# Substitutions in a nanobody against a Bacillales ester cyclase

The target is an ester cyclase from Bacillales.

Target sequence: MSKRALVNRWFNEVFTKGDVNSLKEITAPDFVSHVPDHDFKGHDAFIKEFMEWYRKVFIDDEWTIDDYLEIDNKSVVRYTGYMTYKGGWFDIPSTDQRVKETGMMIIRFENGLIKEMWCEMSDLNLMHQLRPFN

Starting nanobody, numbered sequentially rather than by an antibody scheme: EVKLVESGGGLVQPGGSLRLSCAASGFNQENYITGWYRQTPGKQRDLVADIISEDLIRYGDSVKGRFTISRDNTKNTVYLQMNSLKPEDTAVYYCARAPVGIFSNKRYWGQGTQVTVSS

Structure prediction before any mutation:
Amino acid sequence: MSKRALVNRWFNEVFTKGDVNSLKEITAPDFVSHVPDHDFKGHDAFIKEFMEWYRKVFIDDEWTIDDYLEIDNKSVVRYTGYMTYKGGWFDIPSTDQRVKETGMMIIRFENGLIKEMWCEMSDLNLMHQLRPFN
Amino acid sequence: EVKLVESGGGLVQPGGSLRLSCAASGFNQENYITGWYRQTPGKQRDLVADIISEDLIRYGDSVKGRFTISRDNTKNTVYLQMNSLKPEDTAVYYCARAPVGIFSNKRYWGQGTQVTVSS
């Protein structure tokens, strides 16, 4: 399976569908995802610490790959996502807000699988979109 | 290790003022939300105020105009200035802090400080 195909499944199956089986198929058992404030090490950590929470908070994700580059055993991805907020983040109430997240990832592949990811995203701008006017 | 230390609680008469402080240590993120919550016995914790930056401040309706939240970036400390205190403000006040991030939603809590407004 190509690197681009694995990236497509990451967005469309892991995020949009919340598919745990797809996560296990496309990532190494010991994969690491680096985010600004935390590392998720392995499948169980990513599922329990992130995926279960995310699916309660955001639904109906739509992801676009805006730029895609490959060099050696890595990909660089620039992306845009739209999702519906259902509540639960910092006690911000839901009004079914449709919000936008942008980001970039460096993805390292090993043995045809995602082995390591470095993720940077527009979380502060996402928070700005969610806070209600008072 | 992350630690939040509240101070400034106490007994005060109606109409009085108190200033709460929440000092953080071991917290290495620069983008974080810090909030004050309060709880009376038998009730859930209610948001009093929170701050991400000087432009992103939120107040509960019952404290708006009386309480002011502020942040001292050099001391990693968040303050709650409480003016025109009422008996209804009697509660345990908790500081909470978390990084602003969709992938990291851990919230850290202080031990709480008692505020009692009584004659």

All structures and binding effects here are computational predictions, not experimental measurements.

## I52V + G101S

Predicted affinity increases with I52V + G101S, and this mutant becomes the current lead. In CDR2, the shorter V52 only grazes target M127, against which isoleucine packs. In CDR3, S101 gains a backbone hydrogen bond to target W89, while neighboring V100 adds packing against target W89 and D123. Serine is less flexible than glycine and may steady the loop, although neither substitution is tested alone.

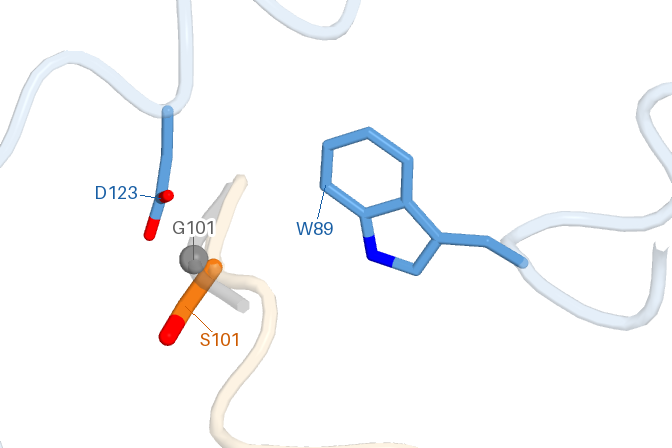
G101S beside target W89 and D123, with the old side chain gray, the new one orange and target residues blue. Each close-up shows one of several predicted models, with close polar atoms joined by dashes; the text counts only contacts that most of the models share.

## I33M + R58I

I33M + R58I is computed to be unfavorable and is discarded. Methionine at CDR1 position 33 preserves packing with target F90 and M127. Replacing binder R58, however, removes a hydrogen bond to the target F90 backbone and contact with target R131. The salt bridge from binder D50 to R131 also disappears, as do CDR2 contacts with the target's C-terminus. These losses plausibly explain the decline.

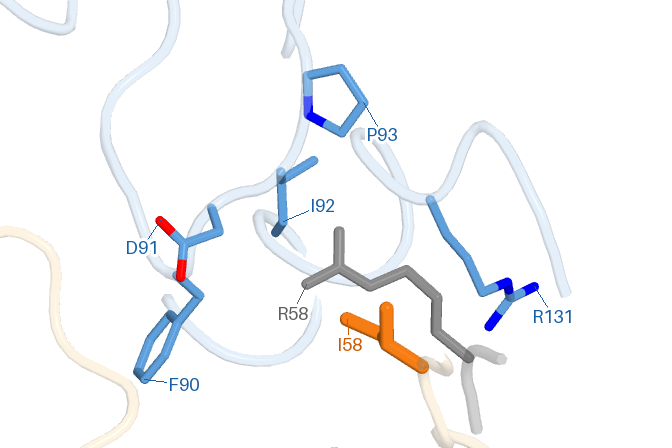
R58I with target F90, I92 and R131.

## D55E + S101G

With D55E + S101G, predicted binding is weaker, so the current lead stands. Binder E55 rests against target F133 as aspartate does, and binder G101 retains the backbone hydrogen bond to target W89. The contacts do not explain the result, though glycine's flexibility may contribute.

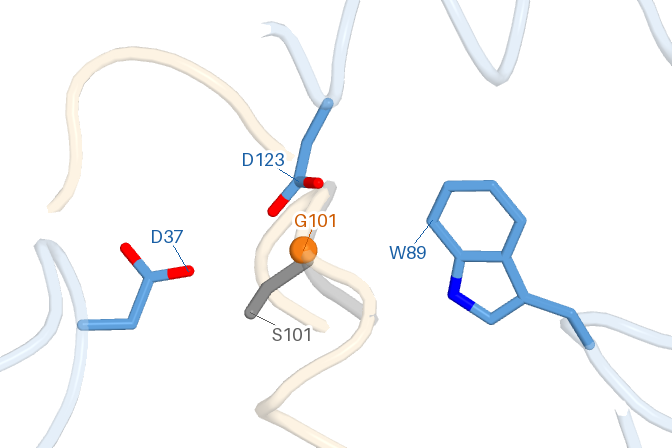
S101G with target D37, W89 and D123.

## P99L + V100K

Predicted affinity falls sharply for P99L + V100K, and neither substitution is kept. Binder L99 reaches target P36 and D37, but K100 gives up valine's packing against target W89, D123, L124 and M127, merely brushing D123. A long, charged side chain probably suits this largely hydrophobic patch poorly, despite the nearby aspartate.

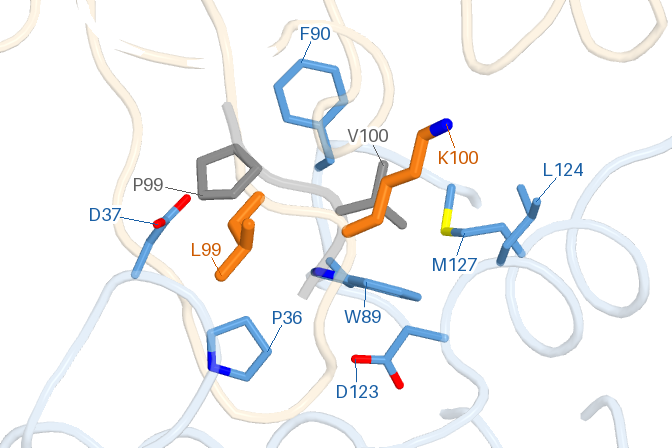
P99L + V100K among target P36, D37, W89, D123, L124 and M127.

## V52I + I57W

V52I + I57W leaves predicted affinity essentially unchanged and is not adopted. Binder I52 regains packing with target M127. Binder W57 keeps a backbone hydrogen bond to target N134 and now lies against it, while binder D55 adds another backbone bond there. Extra contacts at a chain end, which is often mobile, may be worth little.

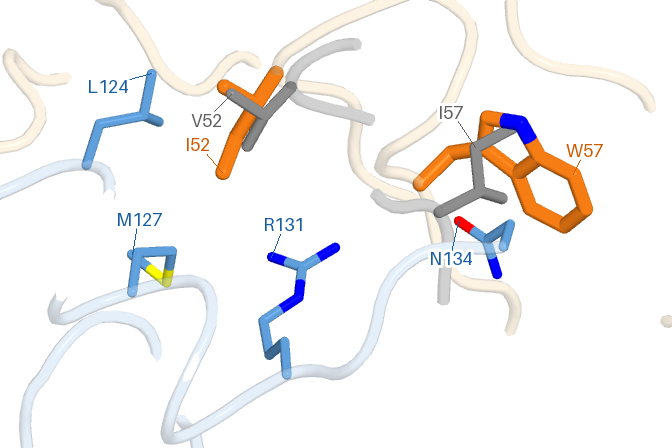
V52I + I57W near target L124, M127, R131 and N134.

## I33L + R58G + P99Y

The I33L + R58G + P99Y mutant is computed to be favorable and becomes the current lead. Whereas proline only skims target F90, binder Y99 settles against target P36 and D37, and binder N105 gains hydrogen bonds to the backbone of target G88 and F90. Binder L33 keeps target F90 but loses M127.

G58 sacrifices arginine's hydrogen bond and packing while removing a positive charge close to target R131. The earlier R58I mutant removes that charge too, so charge relief does not guarantee improvement. The CDR3 gains may outweigh the losses here.

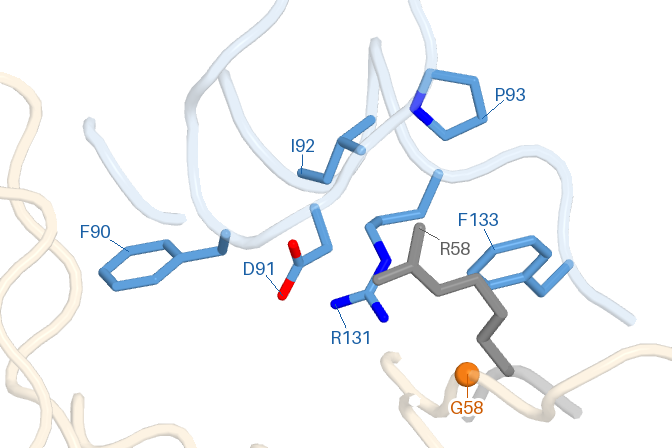
R58G with target F90, D91 and R131.

## I57K + N105Q

Predicted binding is about the same with I57K + N105Q, so the current lead is retained. Binder position 57 has only marginal contact with either side chain. Binder Q105 stays against target W53 and trades F90 for W89, losing the hydrogen bonds to the target backbone. Those bonds seem either dispensable or compensated.

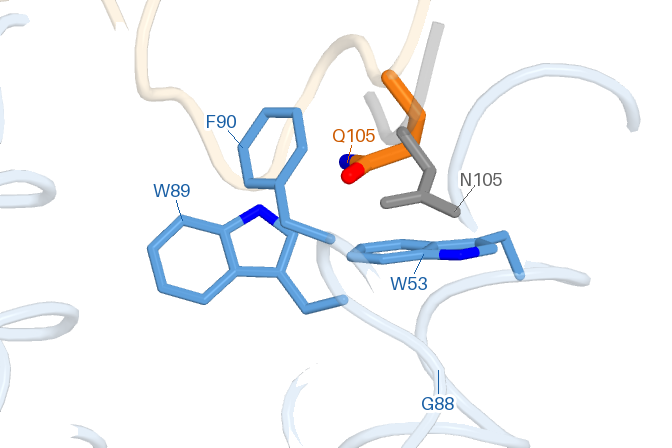
N105Q with target W53, G88, W89 and F90.

## D50F + L56M

For D50F + L56M, predicted affinity decreases, and the pair is dropped. Binder F50 exchanges a salt bridge with target R131 for packing against target P132. Binder M56 holds target M127 and H128 but shifts from R131 to F133. New nonpolar contacts apparently fail to repay the loss of both interactions with R131.

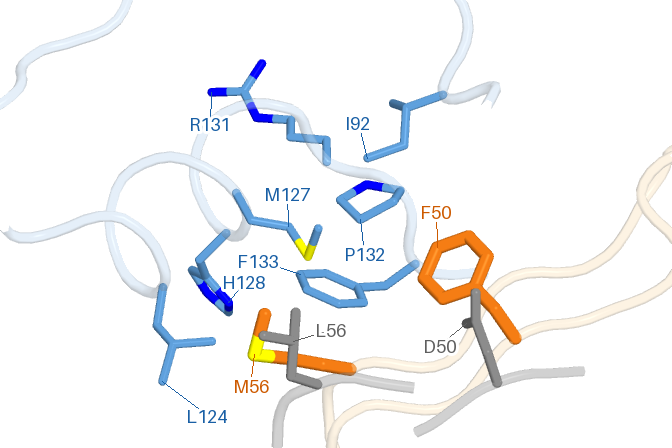
D50F + L56M near target M127, H128, R131, P132 and F133.

## T34M + N105D

T34M + N105D gives stronger predicted binding, and both substitutions carry forward. Binder position 34 makes no stable target contact before or after, so any effect there is probably indirect. Binder D105 adds target W89 to its packing with W53 and F90, keeping the hydrogen bond to the F90 backbone but not to G88. Elsewhere, binder L33, L47 and I102 gain contacts with target M127, D91 and Y54, respectively, suggesting a closer overall fit.

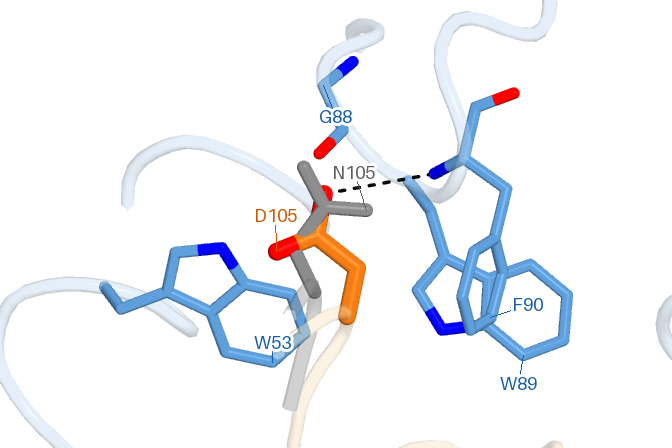
N105D with target W53, G88, W89 and F90.

## V52W + R107W

Predicted affinity falls with V52W + R107W, leaving the current lead in place. Binder W52 gains packing with target L124. Binder W107 still meets target F90 but cannot form arginine's salt bridge with target D91, and binder D105 loses target W53. The missing charge pair is a likely cost.

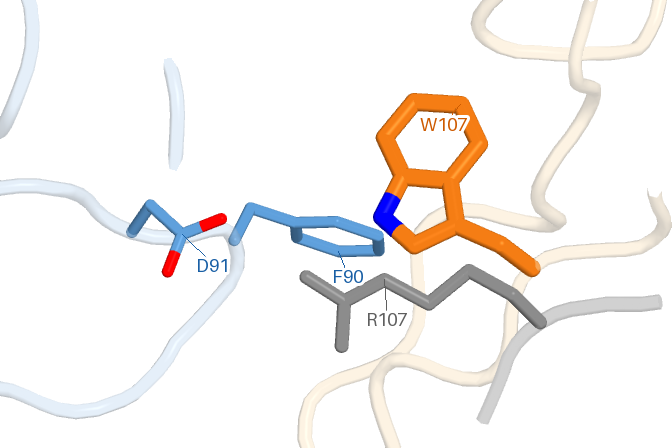
R107W beside target F90 and D91.

## S104N + R107D

S104N + R107D is computed to be strongly unfavorable and is rejected. Binder position 104 loses its backbone hydrogen bond to target W89, leaving only glancing contacts. Binder D107 forfeits the bridge to target D91 and the packing with F90, and puts a negative charge near target D37. Binder K106 now pairs with D91, but this apparently cannot offset the repulsion and rearranged CDR3 contacts.

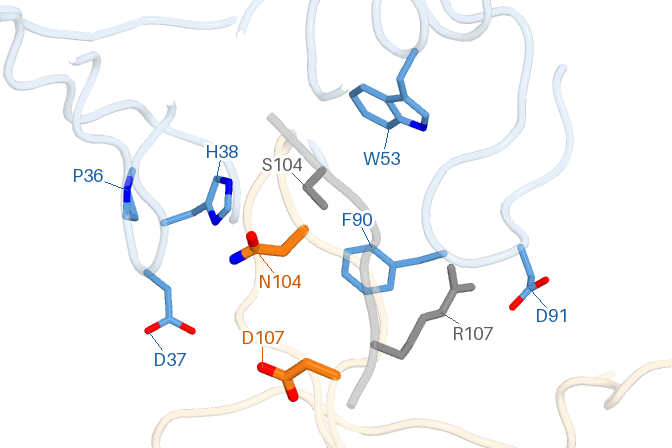
S104N + R107D among target P36, D37, H38, F90 and D91.

## D55P + L56R

Predicted binding is weaker for D55P + L56R, which is set aside. Both new side chains contact target F133, but binder R56 loses leucine's packing with target M127 and R131. Arginine may be a poor match for a nonpolar methionine and another positive charge. As with D50F + L56M, reaching F133 does not rescue the mutant.

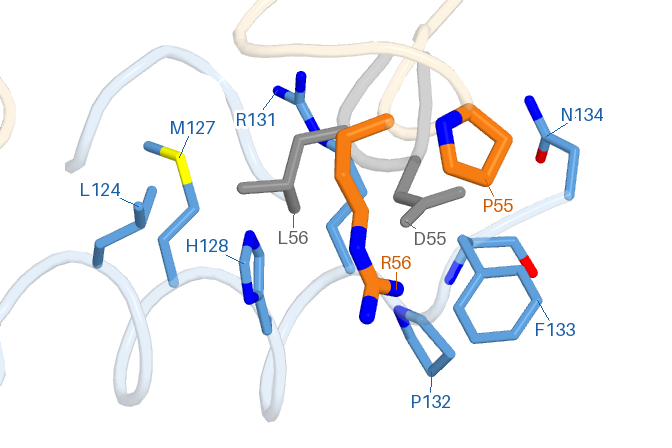
D55P + L56R near target M127, H128, R131 and F133.

## N28I + A98G

With N28I + A98G, predicted affinity rises, making this mutant the current lead. Local contacts do not explain why: binder position 28 has no lasting target contact, and G98 loses most of alanine's contact with target F90. Elsewhere, binder N31 gains target L124 and binder F103 gains target F15, although binder D105 loses its hydrogen bond and L47 its packing. The loops may be settling differently.

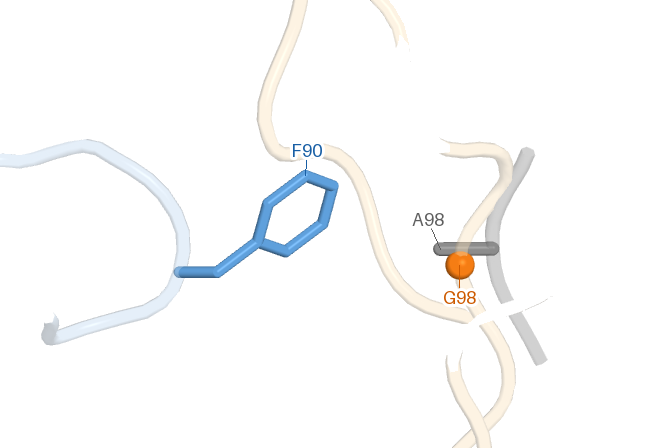
A98G beside target F90.

## V100F + K106F

Predicted affinity decreases steeply with V100F + K106F, and the current lead stays. The mutant cannot be placed reliably on the target, so its contacts are unknown. Binder V100 normally nestles among target W89, D123, L124 and M127, whereas K106 hardly reaches the target. Crowding at position 100 is therefore plausible but unproven.

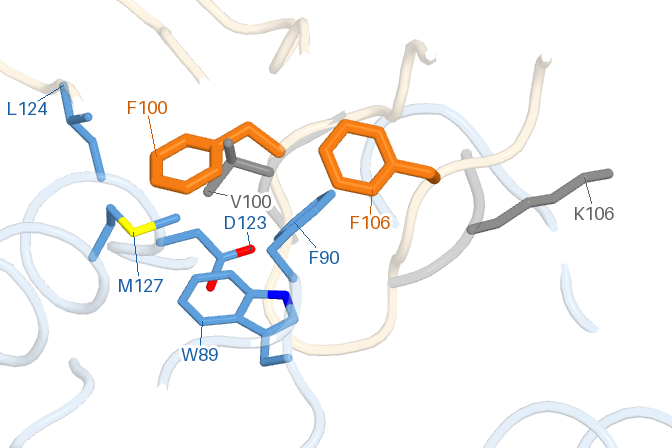
V100F + K106F with target W89, F90, D123, L124 and M127.

## I102Y + F103M

I102Y + F103M is computed to be unfavorable and is not kept. Binder Y102 retains isoleucine's contacts and adds target F15, W63 and M121. Binder M103 loses F15 but keeps target V35, F40, F50 and M121. Binder R97 even gains a salt bridge with target D37, so the contacts do not readily explain the decline. Burying a hydroxyl, or replacing a rigid ring with a flexible chain, may be costly.

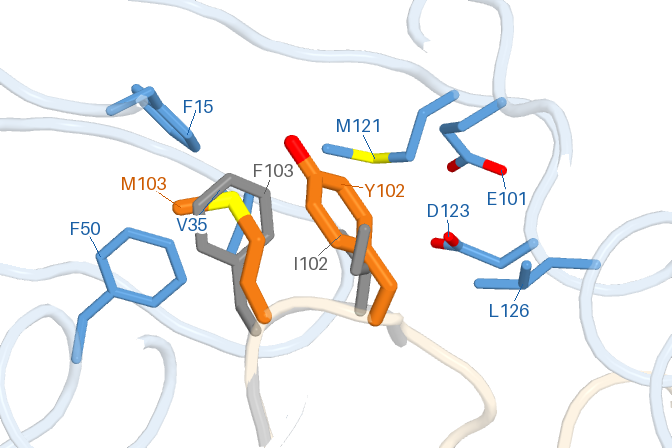
I102Y + F103M among target F15, V35, F50, M121 and D123.

## The final design

The best design is the lead established by N28I + A98G. It carries N28I + I33L + T34M + I52V + R58G + A98G + P99Y + G101S + N105D. Its predicted binding is much stronger than that of the starting nanobody, and its interface is modeled with confidence.

Final sequence: EVKLVESGGGLVQPGGSLRLSCAASGFIQENYLMGWYRQTPGKQRDLVADIVSEDLIGYGDSVKGRFTISRDNTKNTVYLQMNSLKPEDTAVYYCARGYVSIFSDKRYWGQGTQVTVSS

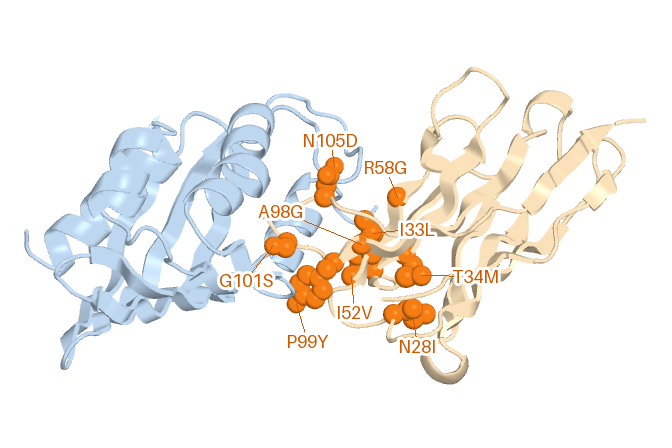
The final complex, with the target pale blue, the binder pale orange and side chains that differ from the start as orange spheres.

## What this target wants from a binder

The predictions favor a hydrophobic CDR3 tip of the right shape. Compact V100 meets target W89, L124 and M127, branched I102 meets target Y54, F58 and L126, and aromatic F103 sits among target F15, V35, F40, F50 and M121. Around this tip, binder Y99 covers target P36 and D37, binder S101 and S104 make backbone hydrogen bonds to target W89, and the binder's short, polar D105 lies against target W53, W89 and F90.

Further out, the favored designs place leucines at binder positions 33 and 56 against target M127, and a hydrogen bond from binder Y37 to target D91. They also keep complementary charges, pairing binder D50 with target R131 and binder R107 with target D91.

Because substitutions come in groups, lessons about single positions remain inferences. The predictions argue against charge or bulk at binder position 100, a negative charge at 107, and trading either salt bridge for an aromatic ring. They also give little reason to pursue extra contacts at the target's C-terminus.